# A nanobody against a bacterial acylphosphatase

Target, a bacterial acylphosphatase: MTRKAVLARVSGRVQGVGFRYFTLQSAQKLGVTGYVRNLPDGSVEAFIQGEAGSVEACLVALGRGPSFSHVDRVEITEADIAEDHPTFRIR

Starting nanobody: QVQLQESGGGSVQAGGSLTLSCAASGYTFNTLIDGWFRQAPGKENEGVAAIAISSGSTTYADSVKGRFTISRDNAKDTVYLRMNSLKPEDTAIYYCASLASPGPSGTYEMYWGQGTQVTVSS

Here is the predicted structure of the unmutated complex.
């Protein structure tokens, strides 16, 4: 059972289309923790951590995105587990 | 650079089935996710299904759950979308897409196929 954390920066038509709420619901369903927020440059940043398969499933959901979104690029950085994120939240 | 080619589109009566294929050629350093998207006339592009290359994890749009199945043959670098119980609302140009990186930088770009038409008549 392998835990991992990633920081993802998602670019495209991703703000104003329900992306953060979609991410929250996906994360809750998959049991991952972390946060999602809009960045000033129009991208969305998501920090996701948990069981490695669940983190990957969450990344798959983000790549697809909700209706009305369009993902152009995802930058993924490995990150350390952050114990101060016991849930997933929109920031 | 990777190139994607869809096939398998066409016309079918409501309730029918089609399977789309998307073959990848060319080079990527890593491919993270393959997916299917669609665009109906006058509508926004919509993500339909996606699959993680390494784990096989899948996700689907609510509108197609239980009717569509994405799968991948990793040996052939080919992704499939099996579409059952087709409805007129599924009429669209279907695009395969690949979230892939040309190098080790951790940056993934979305690469798109040219699209294949699916038409579902009443």
């Amino acid at each position: 059972m392998t835990r991992k954390a990633v920081l993802a920066r998602v670019s495209g038509r991703v703000q104003g289309v329900g992306f953060r709420y979609f991410t929250l619901q996906s994360a809750q369903k998959l049991g991952v923790t972390g946060y999602v927020r809009n960045l000033p440059d129009g991208s969305v940043e998501a920090f996701i951590q948990g069981e490695a398969g669940s983190v990957e499933a969450c990344l798959v959901a983000l790549g697809r995105g909700p209706s009305f979104s369009h993902v152009d690029r995802v930058e993924i950085t490995e990150a350390d587990i952050a114990e101060d994120h016991p849930t997933f939240r929109i920031r | 650079q990777v190139q994607l080619q869809e096939s398998g589109g066409g016309s079918v009566q409501a309730g029918g089935s089609l399977t789309l294929s998307c073959a990848a050629s060319g080079y990527t350093f890593n491919t993270l996710i393959d997916g299917w998207f669609r665009q109906a006339p006058g509508k926004e592009n919509e993500g339909v299904a996606a699959i993680a290359i390494s784990s096989g994890s899948t996700t689907y749009a609510d509108s197609v759950k239980g009717r569509f199945t994405i799968s991948r043959d990793n040996a052939k670098d080919t992704v499939y979308l099996r579409m059952n119980s087709l409805k007129p609302e599924d009429t669209a140009i279907y695009y395969c897409a690949s979230l892939a990186s040309p190098g080790p930088s951790g940056t993934y770009e979305m690469y798109w196929g040219q699209g294949t038409q699916v038409t579902v008549s009443s």

The site combined a helical face of the target, including Glu56, Val60 and Arg64, with a strand running from His70 to Ile76. The nanobody's CDR1 and CDR2 loops met the helix, while CDR3 lay along the strand, joined to it by backbone hydrogen bonds. Residues are numbered sequentially along each chain, not by an antibody scheme.

All structures and binding effects described here were computed, and none was measured. Each variant was built on, and compared with, the best design up to that point, called the baseline.

## The loops facing the strand and helix

Carrying Leu32→Val, Ile33→Met and Met110→Phe, the complex was predicted to be far less stable than the baseline. Binder Ile33 had rested on target Val60 and Met110 on target Val71 and Asp72, while Leu32 only grazed target Ile76. The variant had no reliable placement, so its contacts could not explain the loss, though keeping all three side chains hydrophobic was evidently not enough.

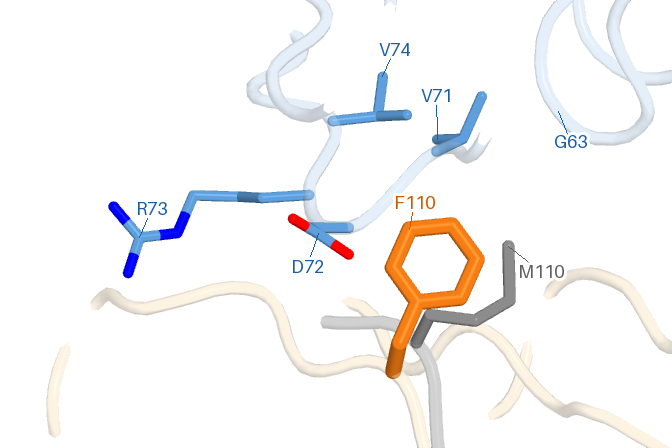
Met110→Phe, overlaid on the earlier pose near target Val71 and Asp72, with the old side chain gray, the new one orange and target residues blue. These views use one predicted model apiece and draw its polar contacts as dashes; the text follows the consensus of the predictions, so the two can differ.

In the Ala52→Pro, Tyr108→Asn and Glu109→Gln variant, predicted binding was much weaker than in the baseline. Binder Ala52 had touched target Glu56, Glu109 had lain against target Arg73, and Tyr108 had covered target Ile76 while pairing backbones with Val74. No dependable pose emerged. Losing the aromatic ring or constraining CDR2 with proline could each have contributed.

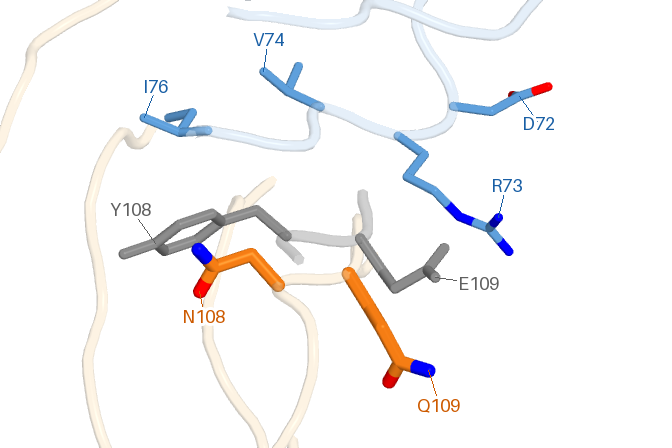
Tyr108→Asn and Glu109→Gln, overlaid on the earlier pose beside target Arg73, Val74 and Ile76.

Against the target, the Leu99→Tyr and Glu109→Gln variant was predicted to perform far worse than the baseline. Leu99, in CDR3, had made a hydrophobic contact with target Val74. A bulky tyrosine may not have fitted there, but the pose was uncertain, and the neutralized Glu109 could not be ruled out.

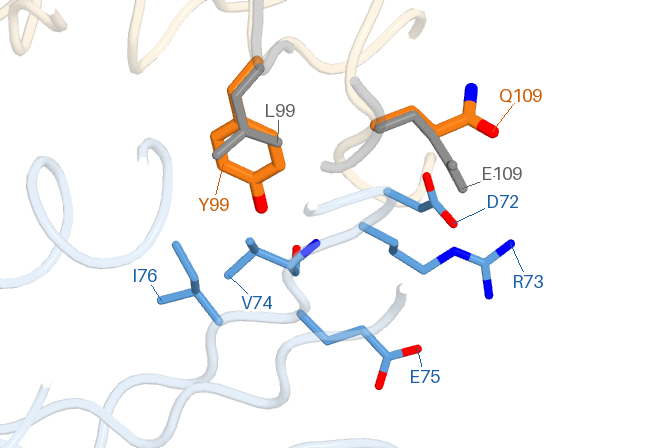
Leu99→Tyr and Glu109→Gln, overlaid on the earlier pose near target Arg73 and Val74.

For Ile33→Lys with Ile51→Tyr, the prediction was greatly weakened binding. Both binder isoleucines had faced target Val60, Ile33 closely and Ile51 only marginally. The variant could not be placed with confidence, although a charged lysine would be an unlikely partner for that nonpolar spot.

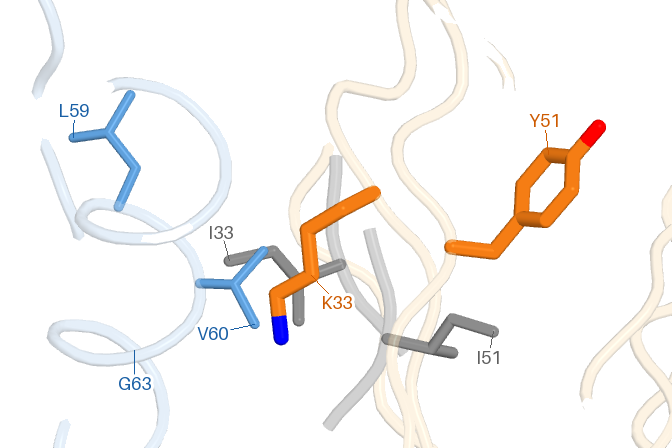
Ile33→Lys and Ile51→Tyr near target Leu59, Val60 and Gly63.

With Ser57→Ala and Met110→Asn, the modelled complex appeared less stable than the baseline. Ser57, in CDR2, had hardly reached target Gly53, whereas Met110 had been seated on the target strand. Asparagine may have been too short to replace it, but no trustworthy pose was available to show this.

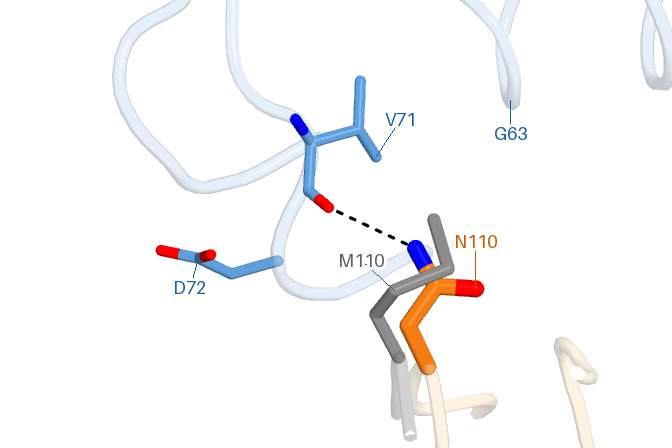
Met110→Asn beside target Gly63, Val71 and Asp72.

In the Ile51→Tyr and Tyr108→Val variant, binding was expected to be far weaker than in the baseline. Valine offered much less surface than binder Tyr108 had laid over target Ile76, and the tyrosine at 51 added bulk near target Val60. The binding position was again unresolved, leaving either change a possible cause.

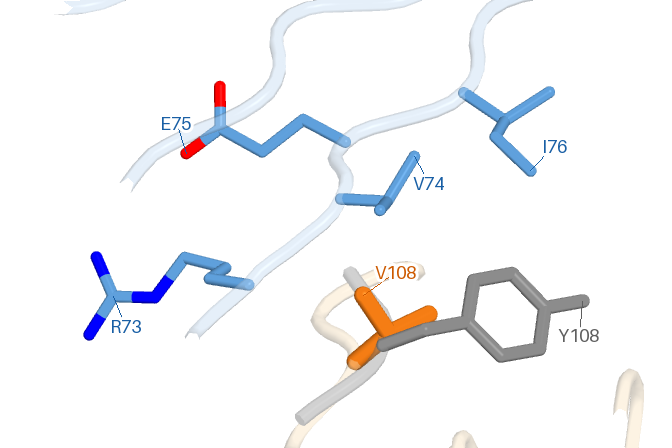
Tyr108→Val, overlaid on the earlier pose near target Val74 and Ile76.

The Leu32→Gln, Thr59→Tyr and Tyr108→Trp variant fared much worse than the baseline in the prediction. Binder Thr59 had lightly brushed target Val60, Ala61 and Arg64, while Leu32 and Tyr108 had faced target Ile76. Larger rings at 59 and 108, or a polar group at 32, may have disturbed the fit, but no credible pose distinguished these possibilities.

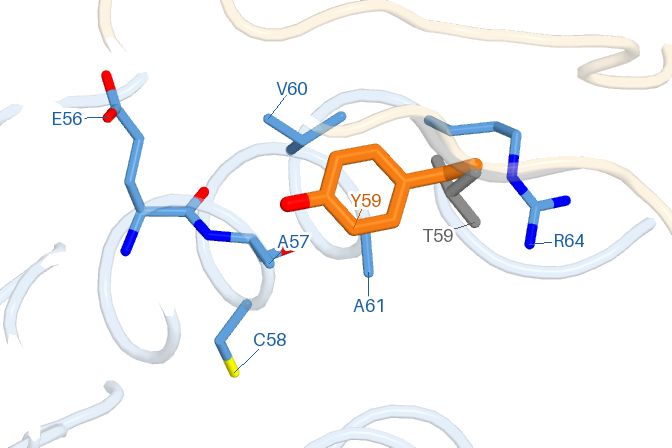
Thr59→Tyr, overlaid on the earlier pose against target Val60, Ala61 and Arg64.

With Gly106→Asn and Met110→Arg, predicted binding improved greatly, and this variant became the baseline. Binder Asn106 kept glycine's backbone pairing with target Ile76. It also packed against that residue and added hydrogen bonds to its backbone and to target Thr77.

Arg110 preserved the pairing with target Asp72 and reached the backbones of target Gly63 and Val71. Arginine's long side chain ends in hydrogen-bond donors suited to exposed carbonyls, so it plausibly tied the helix and strand together. Binder Thr59 also settled against target Ala61. The gain could not be divided between the two substitutions.

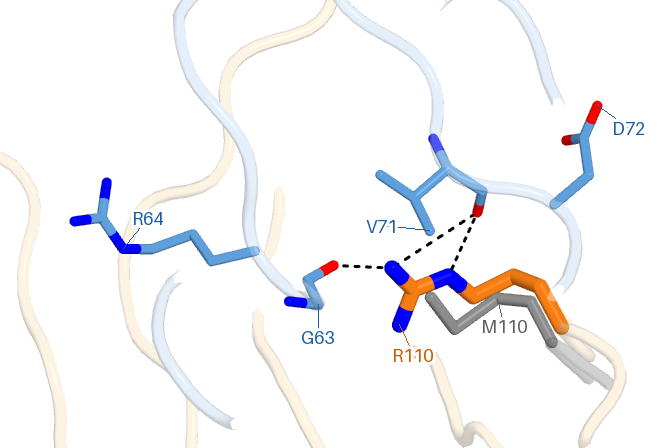
Met110→Arg among target Gly63, Arg64, Val71 and Asp72.

Carrying Thr59→Ile and Leu99→Ser, the complex was computed to be far less stable than the new baseline. Binder Thr59 had by now been hydrogen-bonding to target Arg64. Isoleucine, lacking a hydroxyl, retained only the packing against target Val60 and Ala61. Ser99 lost leucine's contact with target Val74, and binder Arg110 lost its bond to the Val71 backbone, so both sides of the site probably suffered.

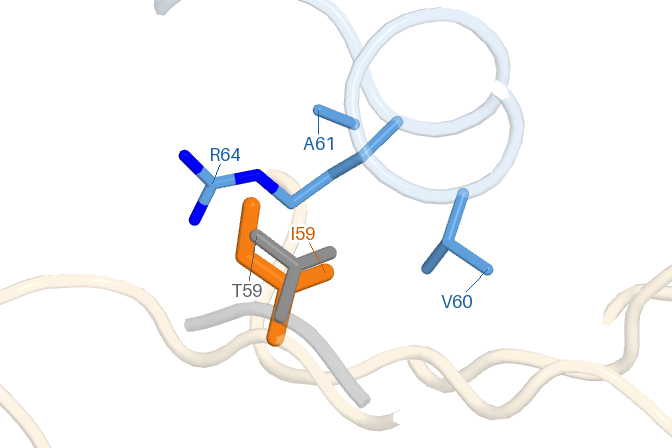
Thr59→Ile beside target Val60, Ala61 and Arg64.

In the Thr107→Ser, Tyr108→Asp and Arg110→Gln variant, modelled binding was much weaker than in the baseline. These changes trimmed the side chain touching target Arg73, put a charge where tyrosine had covered target Ile76, and shortened the one reaching target Gly63. No convincing pose was found, so the damage could not be localized.

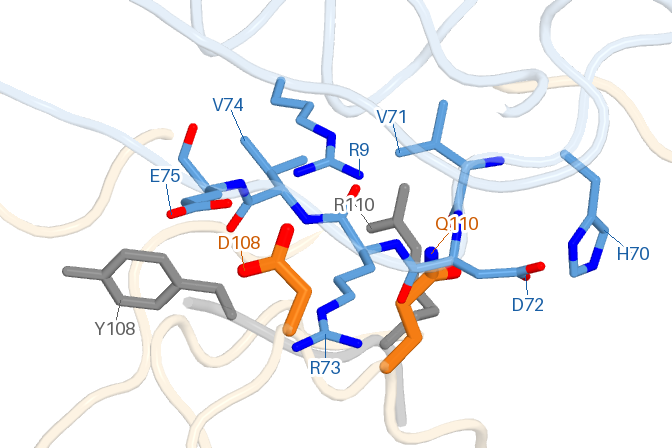
Tyr108→Asp and Arg110→Gln, overlaid on the earlier pose along target Val71 to Glu75.

Against the target, the Ser54→Arg and Asn106→Thr variant was predicted to perform worse than the baseline. Binder Ser54 had hydrogen-bonded to target Glu56, but arginine only skimmed it and formed no salt bridge. Thr106 kept the hydrogen bonds to the target's Ile76 backbone, yet lost the packing there and the bond to Thr77. Either loss could have mattered.

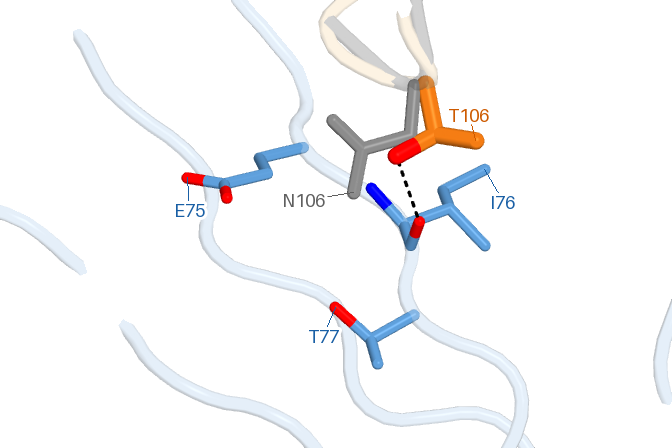
Asn106→Thr beside target Glu75, Ile76 and Thr77.

## CDR1 and CDR2 at the helical face

For Leu32→Phe with Ala52→Ser, the prediction was improved binding, and both were carried into the baseline. Binder Leu32 had packed against target Ile76 alone, whereas the larger phenylalanine also reached target Leu59. Ser52 kept alanine's contact with target Glu56 and added a hydrogen bond, as suits a hydroxyl beside a carboxylate. The backbone of binder Gly47 gained a bond to target Arg64. Together these apparently outweighed the loss of Asn106's bond to target Thr77.

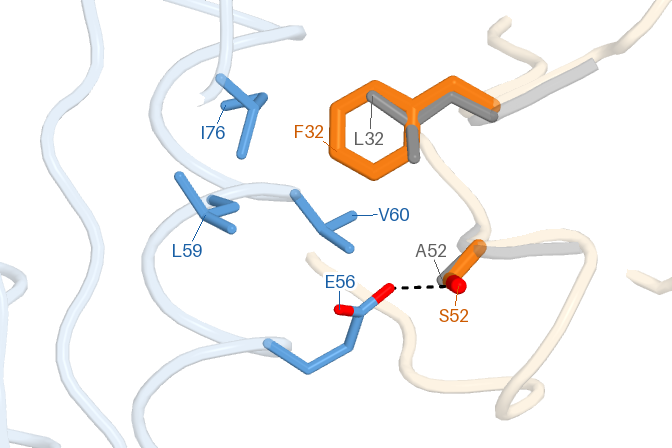
Ala52→Ser and Leu32→Phe near target Glu56, Leu59 and Ile76.

Carrying Ser54→Arg, Ser55→Gly and Ser57→Ala, the modelled complex appeared more stable, and it became the next baseline. Binder Ser55 had simply rested against target Glu56, while glycine bonded to it through the backbone, perhaps helped by its flexibility. Binder Ala57 touched the target's own Ala57, as serine had, and binder Glu109 lost a salt bridge to target Arg73.

Ser54 had already drifted to the margin of target Glu56, and Arg54 stayed there. Having appeared in both a losing and a winning variant, this arginine showed no clear benefit of its own.

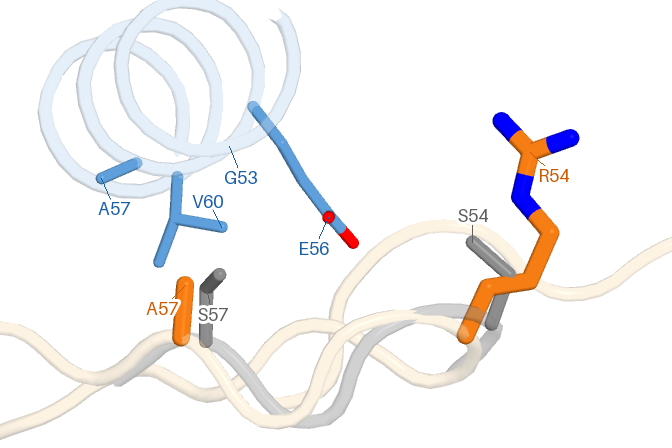
Ser57→Ala and Ser54→Arg near target Gly53, Glu56 and Ala57.

In the Ser52→Phe and Glu109→Tyr variant, predicted binding was far weaker than in the baseline. Binder Phe52 packed against target Glu56 and Val60 but gave up serine's hydrogen bond. The backbone bonds from binder Gly55 to Glu56 and from Gly47 to target Arg64 also disappeared. Tyr109 lay against target Arg73 much as glutamate had, suggesting that the main trouble was in CDR2.

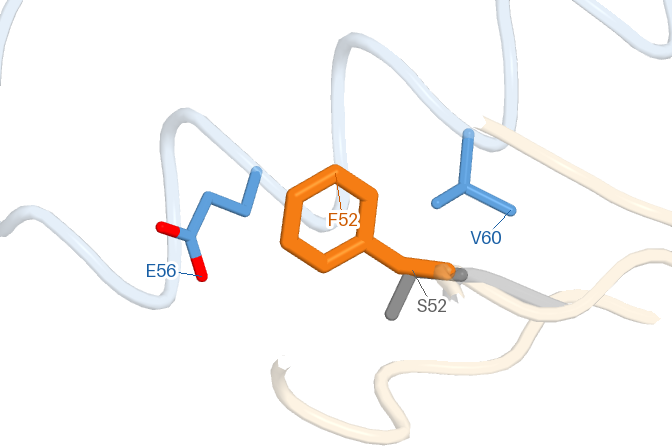
Ser52→Phe against target Glu56 and Val60.

The Ser52→Gly, Arg54→Lys and Tyr108→Leu variant was expected to perform worse than the baseline. Binder Gly52 scarcely touched target Glu56, Gly55 lost its bond to it, and Lys54 remained as peripheral as arginine. Leu108 preserved the backbone pairing with target Val74 but no longer covered Ile76. Holding the strand's backbone thus seemed insufficient once these other contacts had gone.

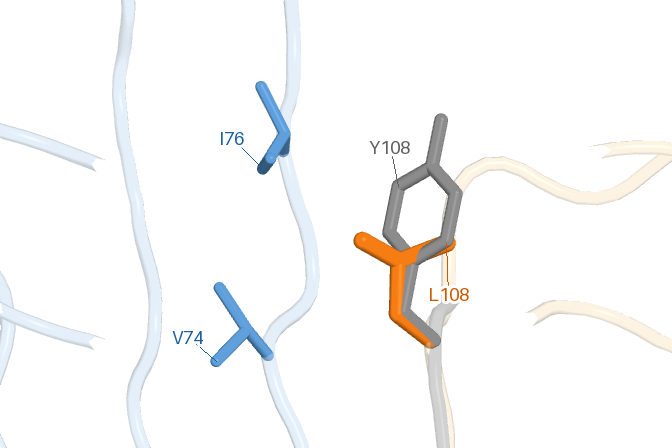
Tyr108→Leu beside target Val74 and Ile76.

For Arg54→Gln with Thr59→Leu, the computed result was greatly weakened binding. Position 54 stayed marginal, but binder Leu59 lost threonine's hydrogen bond to target Arg64 and its contact with Val60. Binder Gly55 also let go of target Glu56. A new contact between binder Leu99 and target Gly63 did not compensate, nor did relief of the like-charge approach between binder Lys65 and target Lys29. As with isoleucine and tyrosine, replacing the small hydroxyl-bearing residue at 59 seemed costly.

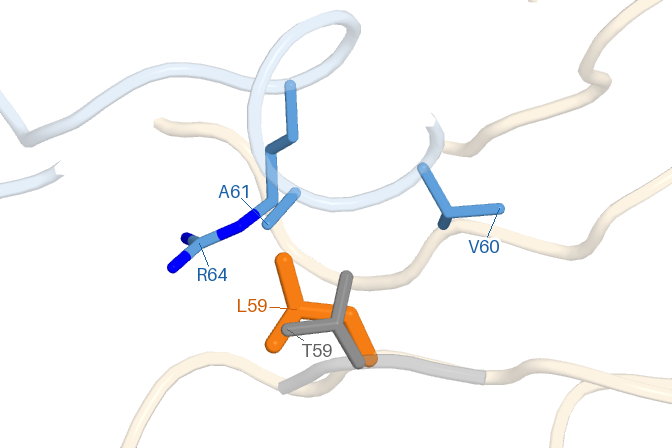
Thr59→Leu beside target Val60, Ala61 and Arg64.

## CDR3 beside the target's Arg73

Carrying Thr107→Val and Glu109→Gln, the complex was predicted to be about as stable as the baseline, which was retained. Binder Val107 kept threonine's contact with target Arg73 and added one with Glu75, while Gln109 loosened to a faint touch on target Asp72 and Arg73. Unless the effects cancelled, neither the hydroxyl nor the charge was essential. This suggested that the earlier losses involving Glu109→Gln came mainly from its companion substitutions.

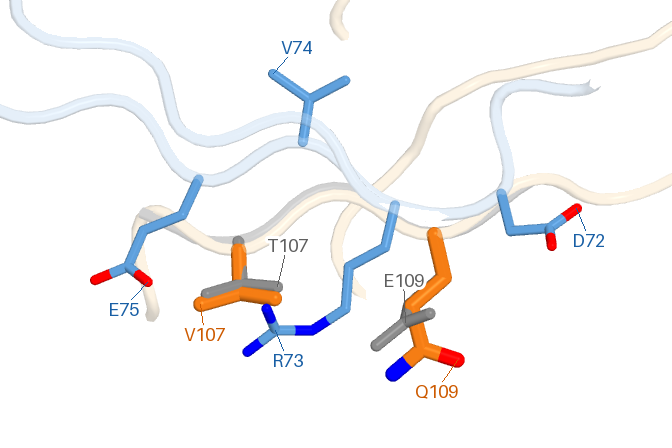
Thr107→Val and Glu109→Gln along target Asp72 to Glu75.

## The interface as a whole

The best design combined Leu32→Phe, Ala52→Ser, Ser54→Arg, Ser55→Gly, Ser57→Ala, Gly106→Asn and Met110→Arg. It had a confidently modelled interface and was predicted to bind far better than the starting nanobody.

Final nanobody: QVQLQESGGGSVQAGGSLTLSCAASGYTFNTFIDGWFRQAPGKENEGVAAISIRGGATTYADSVKGRFTISRDNAKDTVYLRMNSLKPEDTAIYYCASLASPGPSNTYERYWGQGTQVTVSS

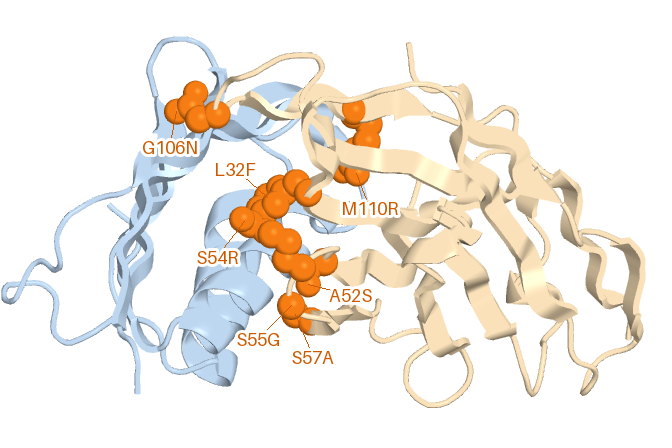
The final complex, with the target pale blue, the binder pale orange and side chains that differ from the start shown as orange spheres.

Because substitutions always came in groups, preferences at single positions remained inferences. Along the strand, the predictions favored CDR3 backbone pairing with target Asp72, Val74 and Ile76, reinforced by binder Asn106 and by the long, hydrogen-bonding Arg110. They favored hydrophobic cover from binder Phe32 and Tyr108 over target Ile76, Leu99 over Val74, and Ile33 over Val60.

On the helix, they favored small residues able to hydrogen-bond: binder Ser52 and the Gly55 backbone for target Glu56, and Thr59 for target Arg64. Binder positions 54, 107 and 109 showed less definite preferences. The changes to avoid, as far as the predictions went, were bulky side chains at 52 or 59, polar ones at 32, 33 or 99, and replacement of Tyr108, since every variant that altered that tyrosine fared worse.